Reshaping a minibinder against a bacterial SCP2 domain

The surface we are looking at is a mostly helical patch on a bacterial SCP2 domain-containing protein, where hydrophobic side chains mix with polar and charged ones. A 65-residue minibinder covers it with two helices and the loop between them. Every structure and outcome here is computed, with no affinity measurement behind it.

The target sequence: MDFPSLEFVEALQASLNENPAFAKASEWSDVKVLLCLGDERYWLKLYGGKVIDVMAYYPMANPLGWDYMISAPLETWRRLGDGSEAQGHLLDSGSISIDGNLMQANRLYEATHQMLLAFRQLLADN

The starting binder: GGFNMTEEEEIKLSYLLARIRFYEAVKSGEIEEPPDNEKAKKFIEEKLKELKEDLKKLLEKLKKQ

Computed backbone of the complex, before any changes:
């Protein structure tokens, strides 16, 4: 499937919704997350251990806003997919950046790692 | 947390705790994080030591407030 694309983010949603570790790490979540794949922005609603909605993000078309964003250039996401760097290292170095409501982002730090692991696997299997 | 923390201190504390928990989970095998090689294992050990020292320093600072 194409990358980046809404189809890819929907596959990520499906993978996470079948992932018990993600469900446990996000079981109390009620957040709106922007996933920025270079210039392509995707909105994800995390609620009760699941990704319950995803959409391409346009500020004027989405009145709900977002709580925090996870962003990086496309090349950084491709490095995640080829397995050459640990995702913890990409987050620690700021190569993948998190901004916005940092307390909510920190509470969901493990859920974010599960999302990055699923993201890596989808790219590797594609 | 500590007494009378600023919002910035609360964010820093929460981040340290989240990262320590994560790297402990990777070290124990509870969470898989490739690549899984000796270089990566050394990085995790060194990072945990650094994070725990940072946590100790922050808690000592908060107790003095």
């Amino acid at each position: 499937m194409d990358f980046p694309s809404l189809e890819f983010v929907e596959a990520l949603q499906a993978s996470l919704n079948e992932n018990p570790a993600f469900a446990k790490a996000s079981e109390w979540s009620d957040v709106k997350v922007l996933l920025c794949l270079g210039d392509e922005r995707y909105w994800l609603k995390l609620y009760g251990g699941k990704v319950i909605d995803v959409m391409a993000y346009y500020p004027m078309a989405n009145p709900l806003g977002w709580d925090y964003m996870i962003s990086a250039p496309l090349e950084t996401w491709r490095r995640l997919g080829d397995g050459s760097e640990a995702q913890g290292h990409l987050l620690d170095s700021g190569s993948i950046s998190i901004d916005g409501n940092l307390m909510q982002a920190n509470r969901l730090y493990e859920a974010t790692h599960q999302m990055l692991l699923a993201f890596r696997q989808l790219l590797a299997d594609n | 947390g500590g007494f009378n923390m600023t919002e910035e201190e609360e964010i820093k504390l929460s981040y340290l705790l989240a990262r320590i928990r994560f790297y402990e989970a990777v070290k124990s095998g509870e969470i898989e994080e490739p690549p899984d090689n000796e270089k990566a294992k050394k990085f995790i050990e060194e990072k945990l030591k650094e994070l725990k020292e940072d946590l100790k320093k922050l808690l000592e600072k908060l107790k003095k407030q």

Counting along each chain, the binder's first helix lays I11 against target L102 and M103, S14 against M103 and N106, and F22 against Y109 and H113. Binder R19 and Y23 both reach target D92. In the binder's loop, I31 rests on target E110, E33 on A86 and Q87, and P34 on L117 and R120. The second helix brings F43 to target H89. Each step makes one or more replacements in the best design so far, which we call the reference.

Step 1. The K47Y variant is predicted to gain affinity for the target. In the binder's second helix, K47 only grazes target D92, whereas tyrosine packs against it. A broad ring plausibly offers a steadier surface than a flexible lysine, despite the lost positive charge. Binder R19 also gains a hydrogen bond to target N106, while Y15 loses its packing on N106 and Y109, and A18 on Y109. This variant becomes the reference.

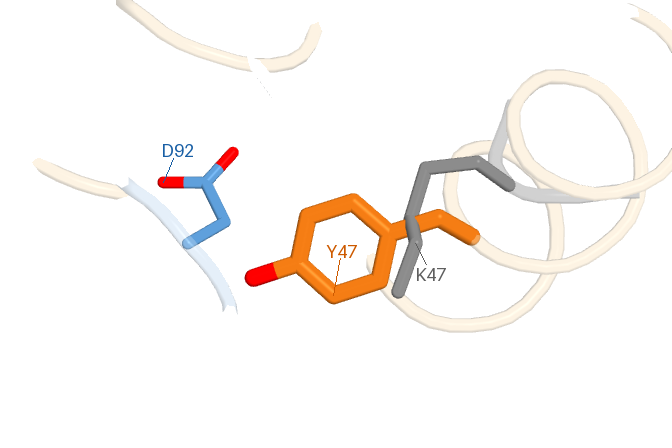
K47Y beside target D92, with the old side chain in gray, the new one in orange and target residues in blue. The close-ups each come from a single predicted structure, whose polar contacts are dashed; a bond that most other predictions lack is treated as absent in the text.

Step 2. Predicted binding under F22A/E33W is severely impaired. In the reference, binder F22 packs against target Y109 and H113. E33 lies against A86, Q87 and H113, and hydrogen-bonds to the backbone of Q87 and G88. The variant cannot be placed reliably on the target, and this pair alone cannot tell us which replacement is responsible. The reference stands.

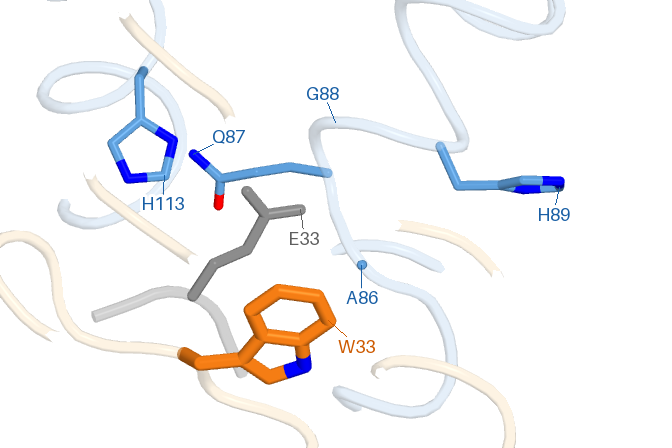
E33W laid onto the earlier design's pose, near target A86, Q87, G88, H89 and H113.

Step 3. With E33W alone, computed affinity is sharply reduced, and again no dependable complex emerges. A glutamate carboxylate can accept hydrogen bonds from backbone amides, which the bulky indole of tryptophan cannot do. We can infer that, in this reference, the loop depends on its anchor at target Q87 and G88. We keep E33.

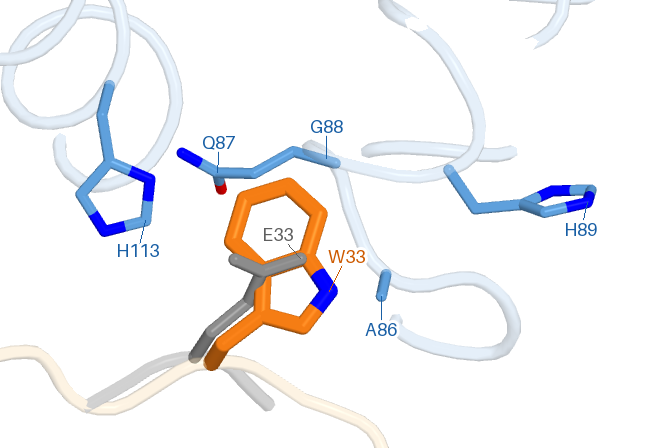
E33W overlaid on the earlier pose, among target A86, Q87, G88, H89 and H113.

Step 4. If F22A alone is engineered into this binder, the target is expected to find it a far looser partner. Its position on the target becomes uncertain. Alanine's methyl group is probably too small to cover target Y109 and H113, where the phenylalanine ring sat. So either replacement from step 2 is damaging by itself here, and neither is kept.

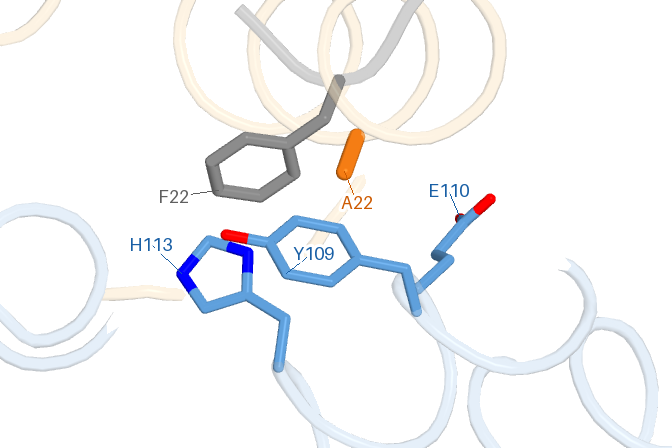
F22A with target Y109, E110 and H113.

Step 5. The E33R variant is predicted to lose much of its affinity, and has no convincing bound arrangement. Arginine reverses the charge of this loop residue and donates hydrogen bonds where glutamate accepts them. That seems a poor match for the backbone of target Q87 and G88. The reference is unchanged.

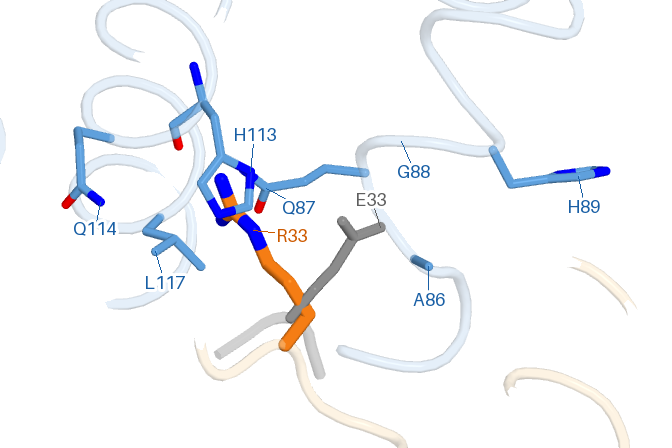
E33R placed on the earlier pose, with nearby target residues including Q87, G88, H113 and L117.

Step 6. Modelled binding under R19N is badly impaired. From the binder's first helix, R19 forms a salt bridge with target D92, hydrogen-bonds to N106 and packs on Y109. Asparagine is polar but short and neutral, and probably cannot span that site. With no trustworthy pose to inspect, we stay with arginine.

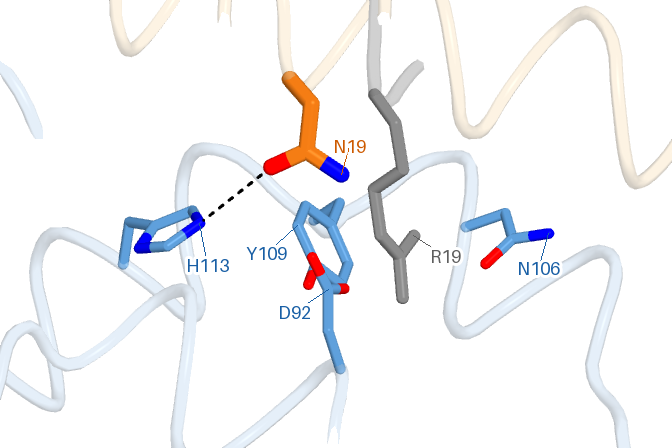
R19N with target D92, N106, Y109 and H113.

Step 7. After R19K, predicted affinity is greatly reduced, with no settled placement on the target. Lysine keeps the positive charge and much of the length, so charge alone seems insufficient. The likely difference is arginine's flat guanidinium group, which can donate hydrogen bonds in several directions around target D92 and N106 while the side chain lies against Y109. R19 stays.

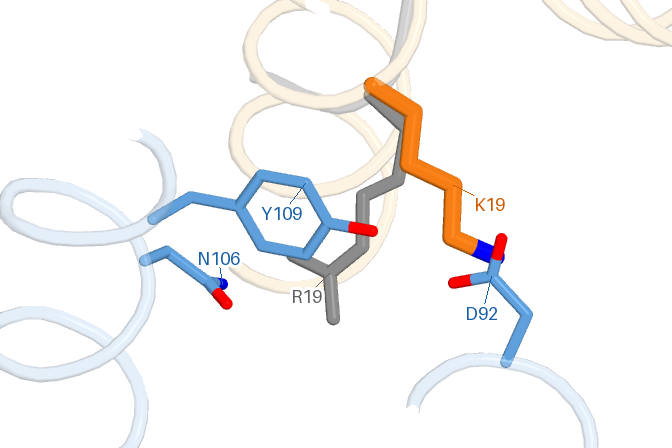
R19K with target D92, N106 and Y109.

Step 8. Given R19D, the target is predicted to find this binder a much looser partner, again without a reliable pose. Aspartate gives up arginine's reach and would bring a negative charge toward target D92. Since lysine and asparagine also fare badly, the loss of arginine itself is the simplest explanation. The reference holds.

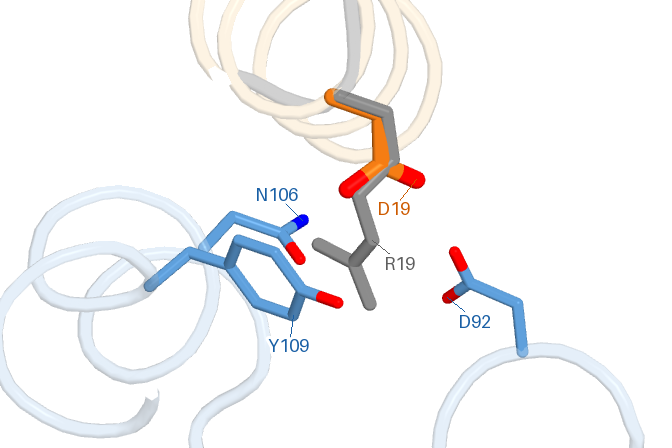
R19D laid onto the earlier pose, near target D92, N106 and Y109.

Step 9. The E33K variant is expected to lose affinity heavily, and its binding mode is left unresolved. Like arginine, lysine is positive and cannot accept the hydrogen bonds that binder E33 makes with the backbone of target Q87 and G88. This supports the idea that the present loop relies on them, and we retain glutamate.

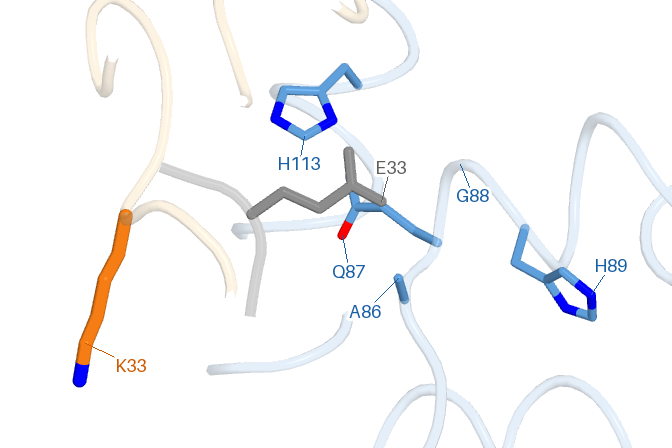
E33K overlaid on the earlier pose, beside target A86, Q87, G88, H89 and H113.

Step 10. Under S14K, computed binding is strongly impaired. Binder S14, in the first helix, nestles against target M103 and N106 and hydrogen-bonds to N106. A long, charged lysine would probably crowd this close approach, though the variant gives no credible complex in which to check. Serine stays.

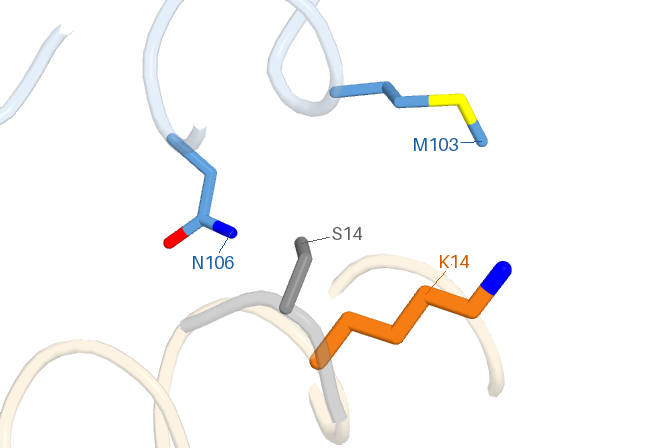
S14K with target M103 and N106.

Step 11. Predicted affinity after D36Y is improved. Binder D36, in the loop, has no lasting contact with the target, whereas tyrosine packs on A86, plausibly covering that small nonpolar side chain. Elsewhere, binder F22 gains packing on target E110, F43 on A86, and Y47 gains a hydrogen bond to D92. In exchange, Y23 loses its hydrogen bond to D92, and E33 loses both its packing on A86 and its bond to the Q87 backbone. This is our new reference.

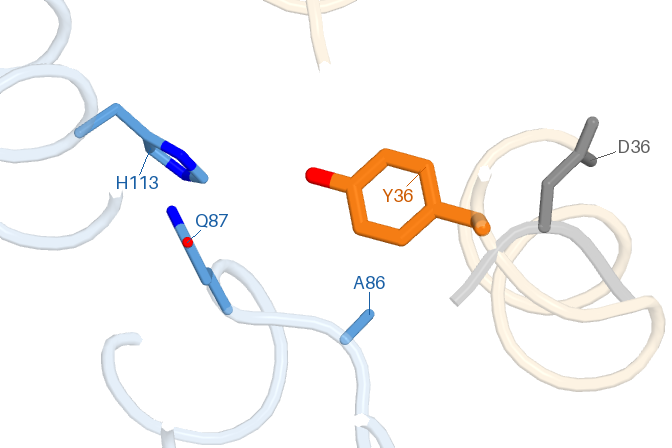
D36Y with target A86, Q87 and H113.

Step 12. If F22V/F43Y is built into this binder, the target is expected to find it a tighter partner. Binder V22 packs on target Y109, E110 and H113 just as phenylalanine did, suggesting that a branched side chain can suffice where alanine did not. Y43 keeps the contact with target H89, trades A86 for G88, and adds a hydrogen bond to D92, which its new hydroxyl makes possible. Binder R19 loses its salt bridge to D92. We cannot divide the credit between the replacements, and both go forward.

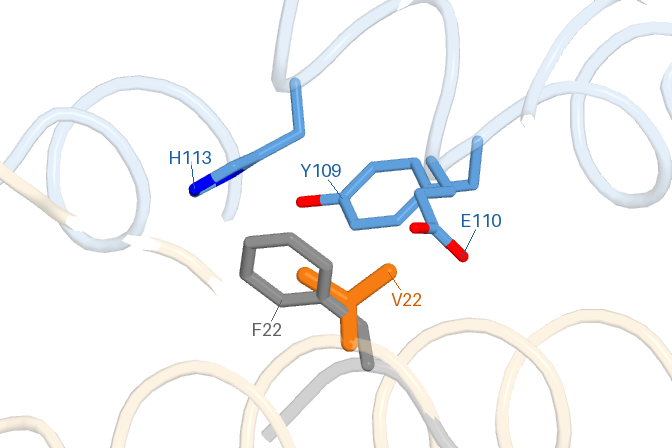
F22V with target Y109, E110 and H113.

Step 13. The I31S variant is predicted to lose a great deal of affinity. In the binder's loop, I31 packs against target E110, while serine leaves E110 and only brushes H113 and L117. The likely cost is hydrophobic bulk, since even a glutamate has a nonpolar stem to pack against. The salt bridge from binder R19 to target D92 returns without rescuing the variant, so we keep I31.

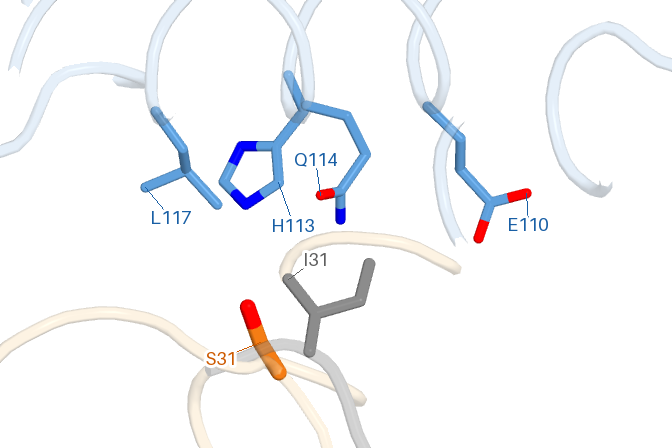
I31S with target E110, H113, Q114 and L117.

Step 14. Modelled binding under E33R, now in the updated reference, is severely impaired. By this point binder E33 has left the target backbone and simply hydrogen-bonds to H113. Even so, arginine yields no dependable pose. The backbone anchor therefore cannot be the whole story, and a positive side chain may just be ill-suited to this spot. The reference stands.

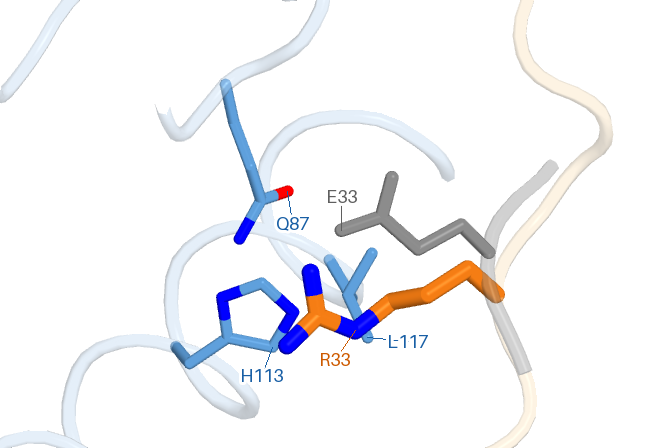
E33R laid onto the earlier design's pose, near target Q87, H113 and L117.

Step 15. With E33W in this reference, computed affinity is improved. Tryptophan gives up the hydrogen bond to target H113 and packs on A86, G88 and H89. Binder E32 gains a backbone hydrogen bond with target Q87 and packing on L117, and A18 packs on N106, while Y23 loses a hydrogen bond to Y109. Why does this differ from step 3? Plausibly the intervening replacements have rearranged the loop, so that glutamate has less to lose and the indole has room to lie down. This variant becomes the reference.

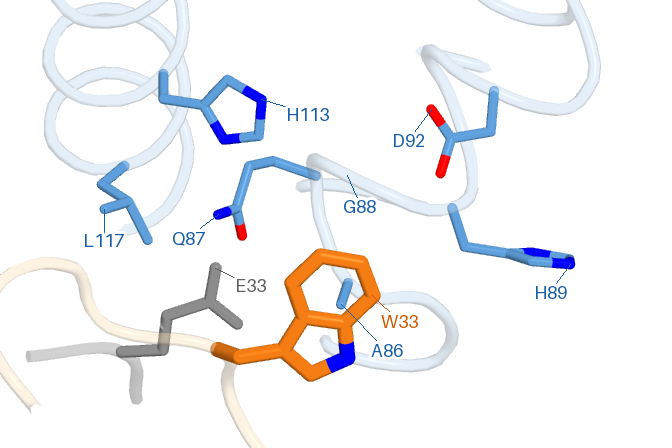
E33W with surrounding target residues including A86, G88, H89 and H113.

Step 16. With E32D/Y47F, the target is predicted to find the binder a far looser partner. The shorter D32 barely reaches target L117 and lacks the backbone hydrogen bond with Q87. F47 still packs on D92, but binder Y43 loses its hydrogen bond there. W33 shifts from target H89 to H113, A18 leaves N106, and R19 regains its salt bridge to D92. Either the shortened loop side chain or the missing hydroxyl could be responsible, and neither replacement is kept.

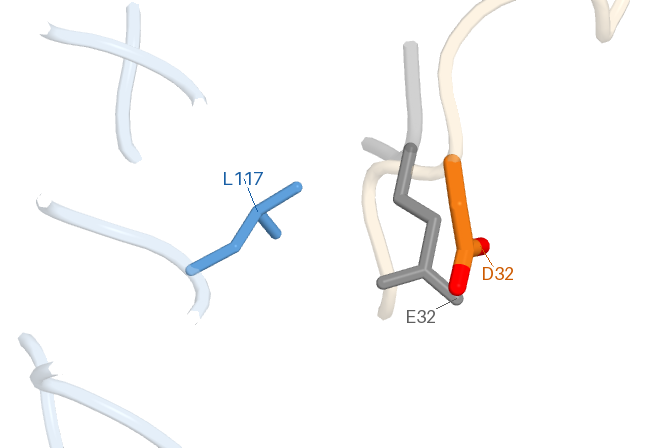
E32D beside target L117.

Step 17. The E32K variant is expected to lose much of its affinity, and cannot be placed with confidence. Binder E32 packs on target L117 and makes a backbone hydrogen bond with Q87. Lysine could in principle do both, so these contacts do not explain the result, although the reversed charge may unsettle the loop. The reference stays as it is.

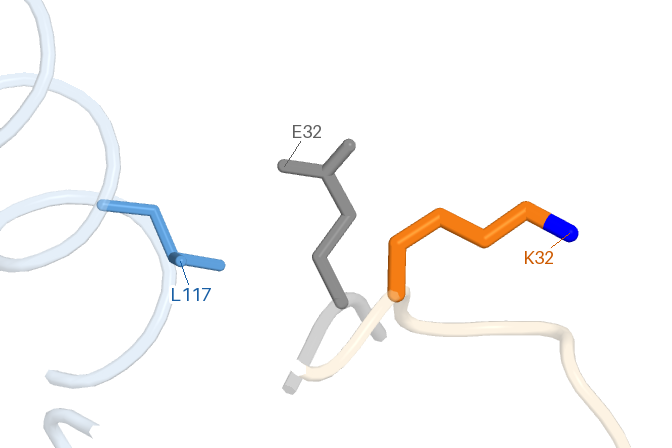
E32K overlaid on the earlier pose, beside target L117.

The best design overall is the one from step 15, carrying F22V/E33W/D36Y/F43Y/K47Y. It is predicted to bind far better than the starting design, and its interface is modelled with confidence.

Its sequence: GGFNMTEEEEIKLSYLLARIRVYEAVKSGEIEWPPYNEKAKKYIEEYLKELKEDLKKLLEKLKKQ

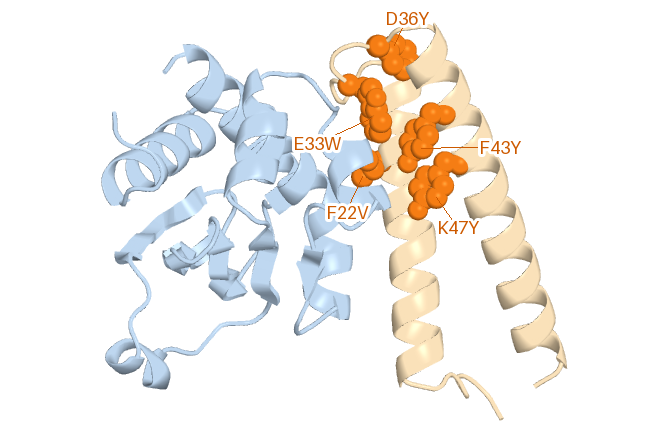
The whole final complex, with the target in pale blue, the binder in pale orange and the side chains that differ from the start as orange spheres.

So what does this target want? Along the binder's first helix, the predictions favor a small polar S14 at target M103 and N106, next to the hydrophobic I11, which is never varied. They favor arginine at 19, against N106 and Y109, even though its salt bridge is absent from the best design. Position 22 appears to need a hydrophobic side chain larger than alanine, facing Y109, E110 and H113.

Around target D92, the favored design uses tyrosines, with binder Y23 and Y43 making hydrogen bonds and Y47 packing. In the loop, the predictions favor hydrophobic I31 on target E110 and glutamate at 32 on L117, with the unvaried P34 on L117 and R120. Y36 helps when introduced, though it has no steady target contact in the final model. Tryptophan at 33, over A86, G88 and H89, is favored only once the replacements at 22, 36 and 43 are present.

The predictions argue against lysine at binder positions 14 and 32, a positive charge at 33, lysine, asparagine or aspartate at 19, alanine at 22, serine at 31, and the E32D/Y47F pair. Above all, they favor judging each side chain together with its neighbors, because the same replacement can hurt in one setting and help in another.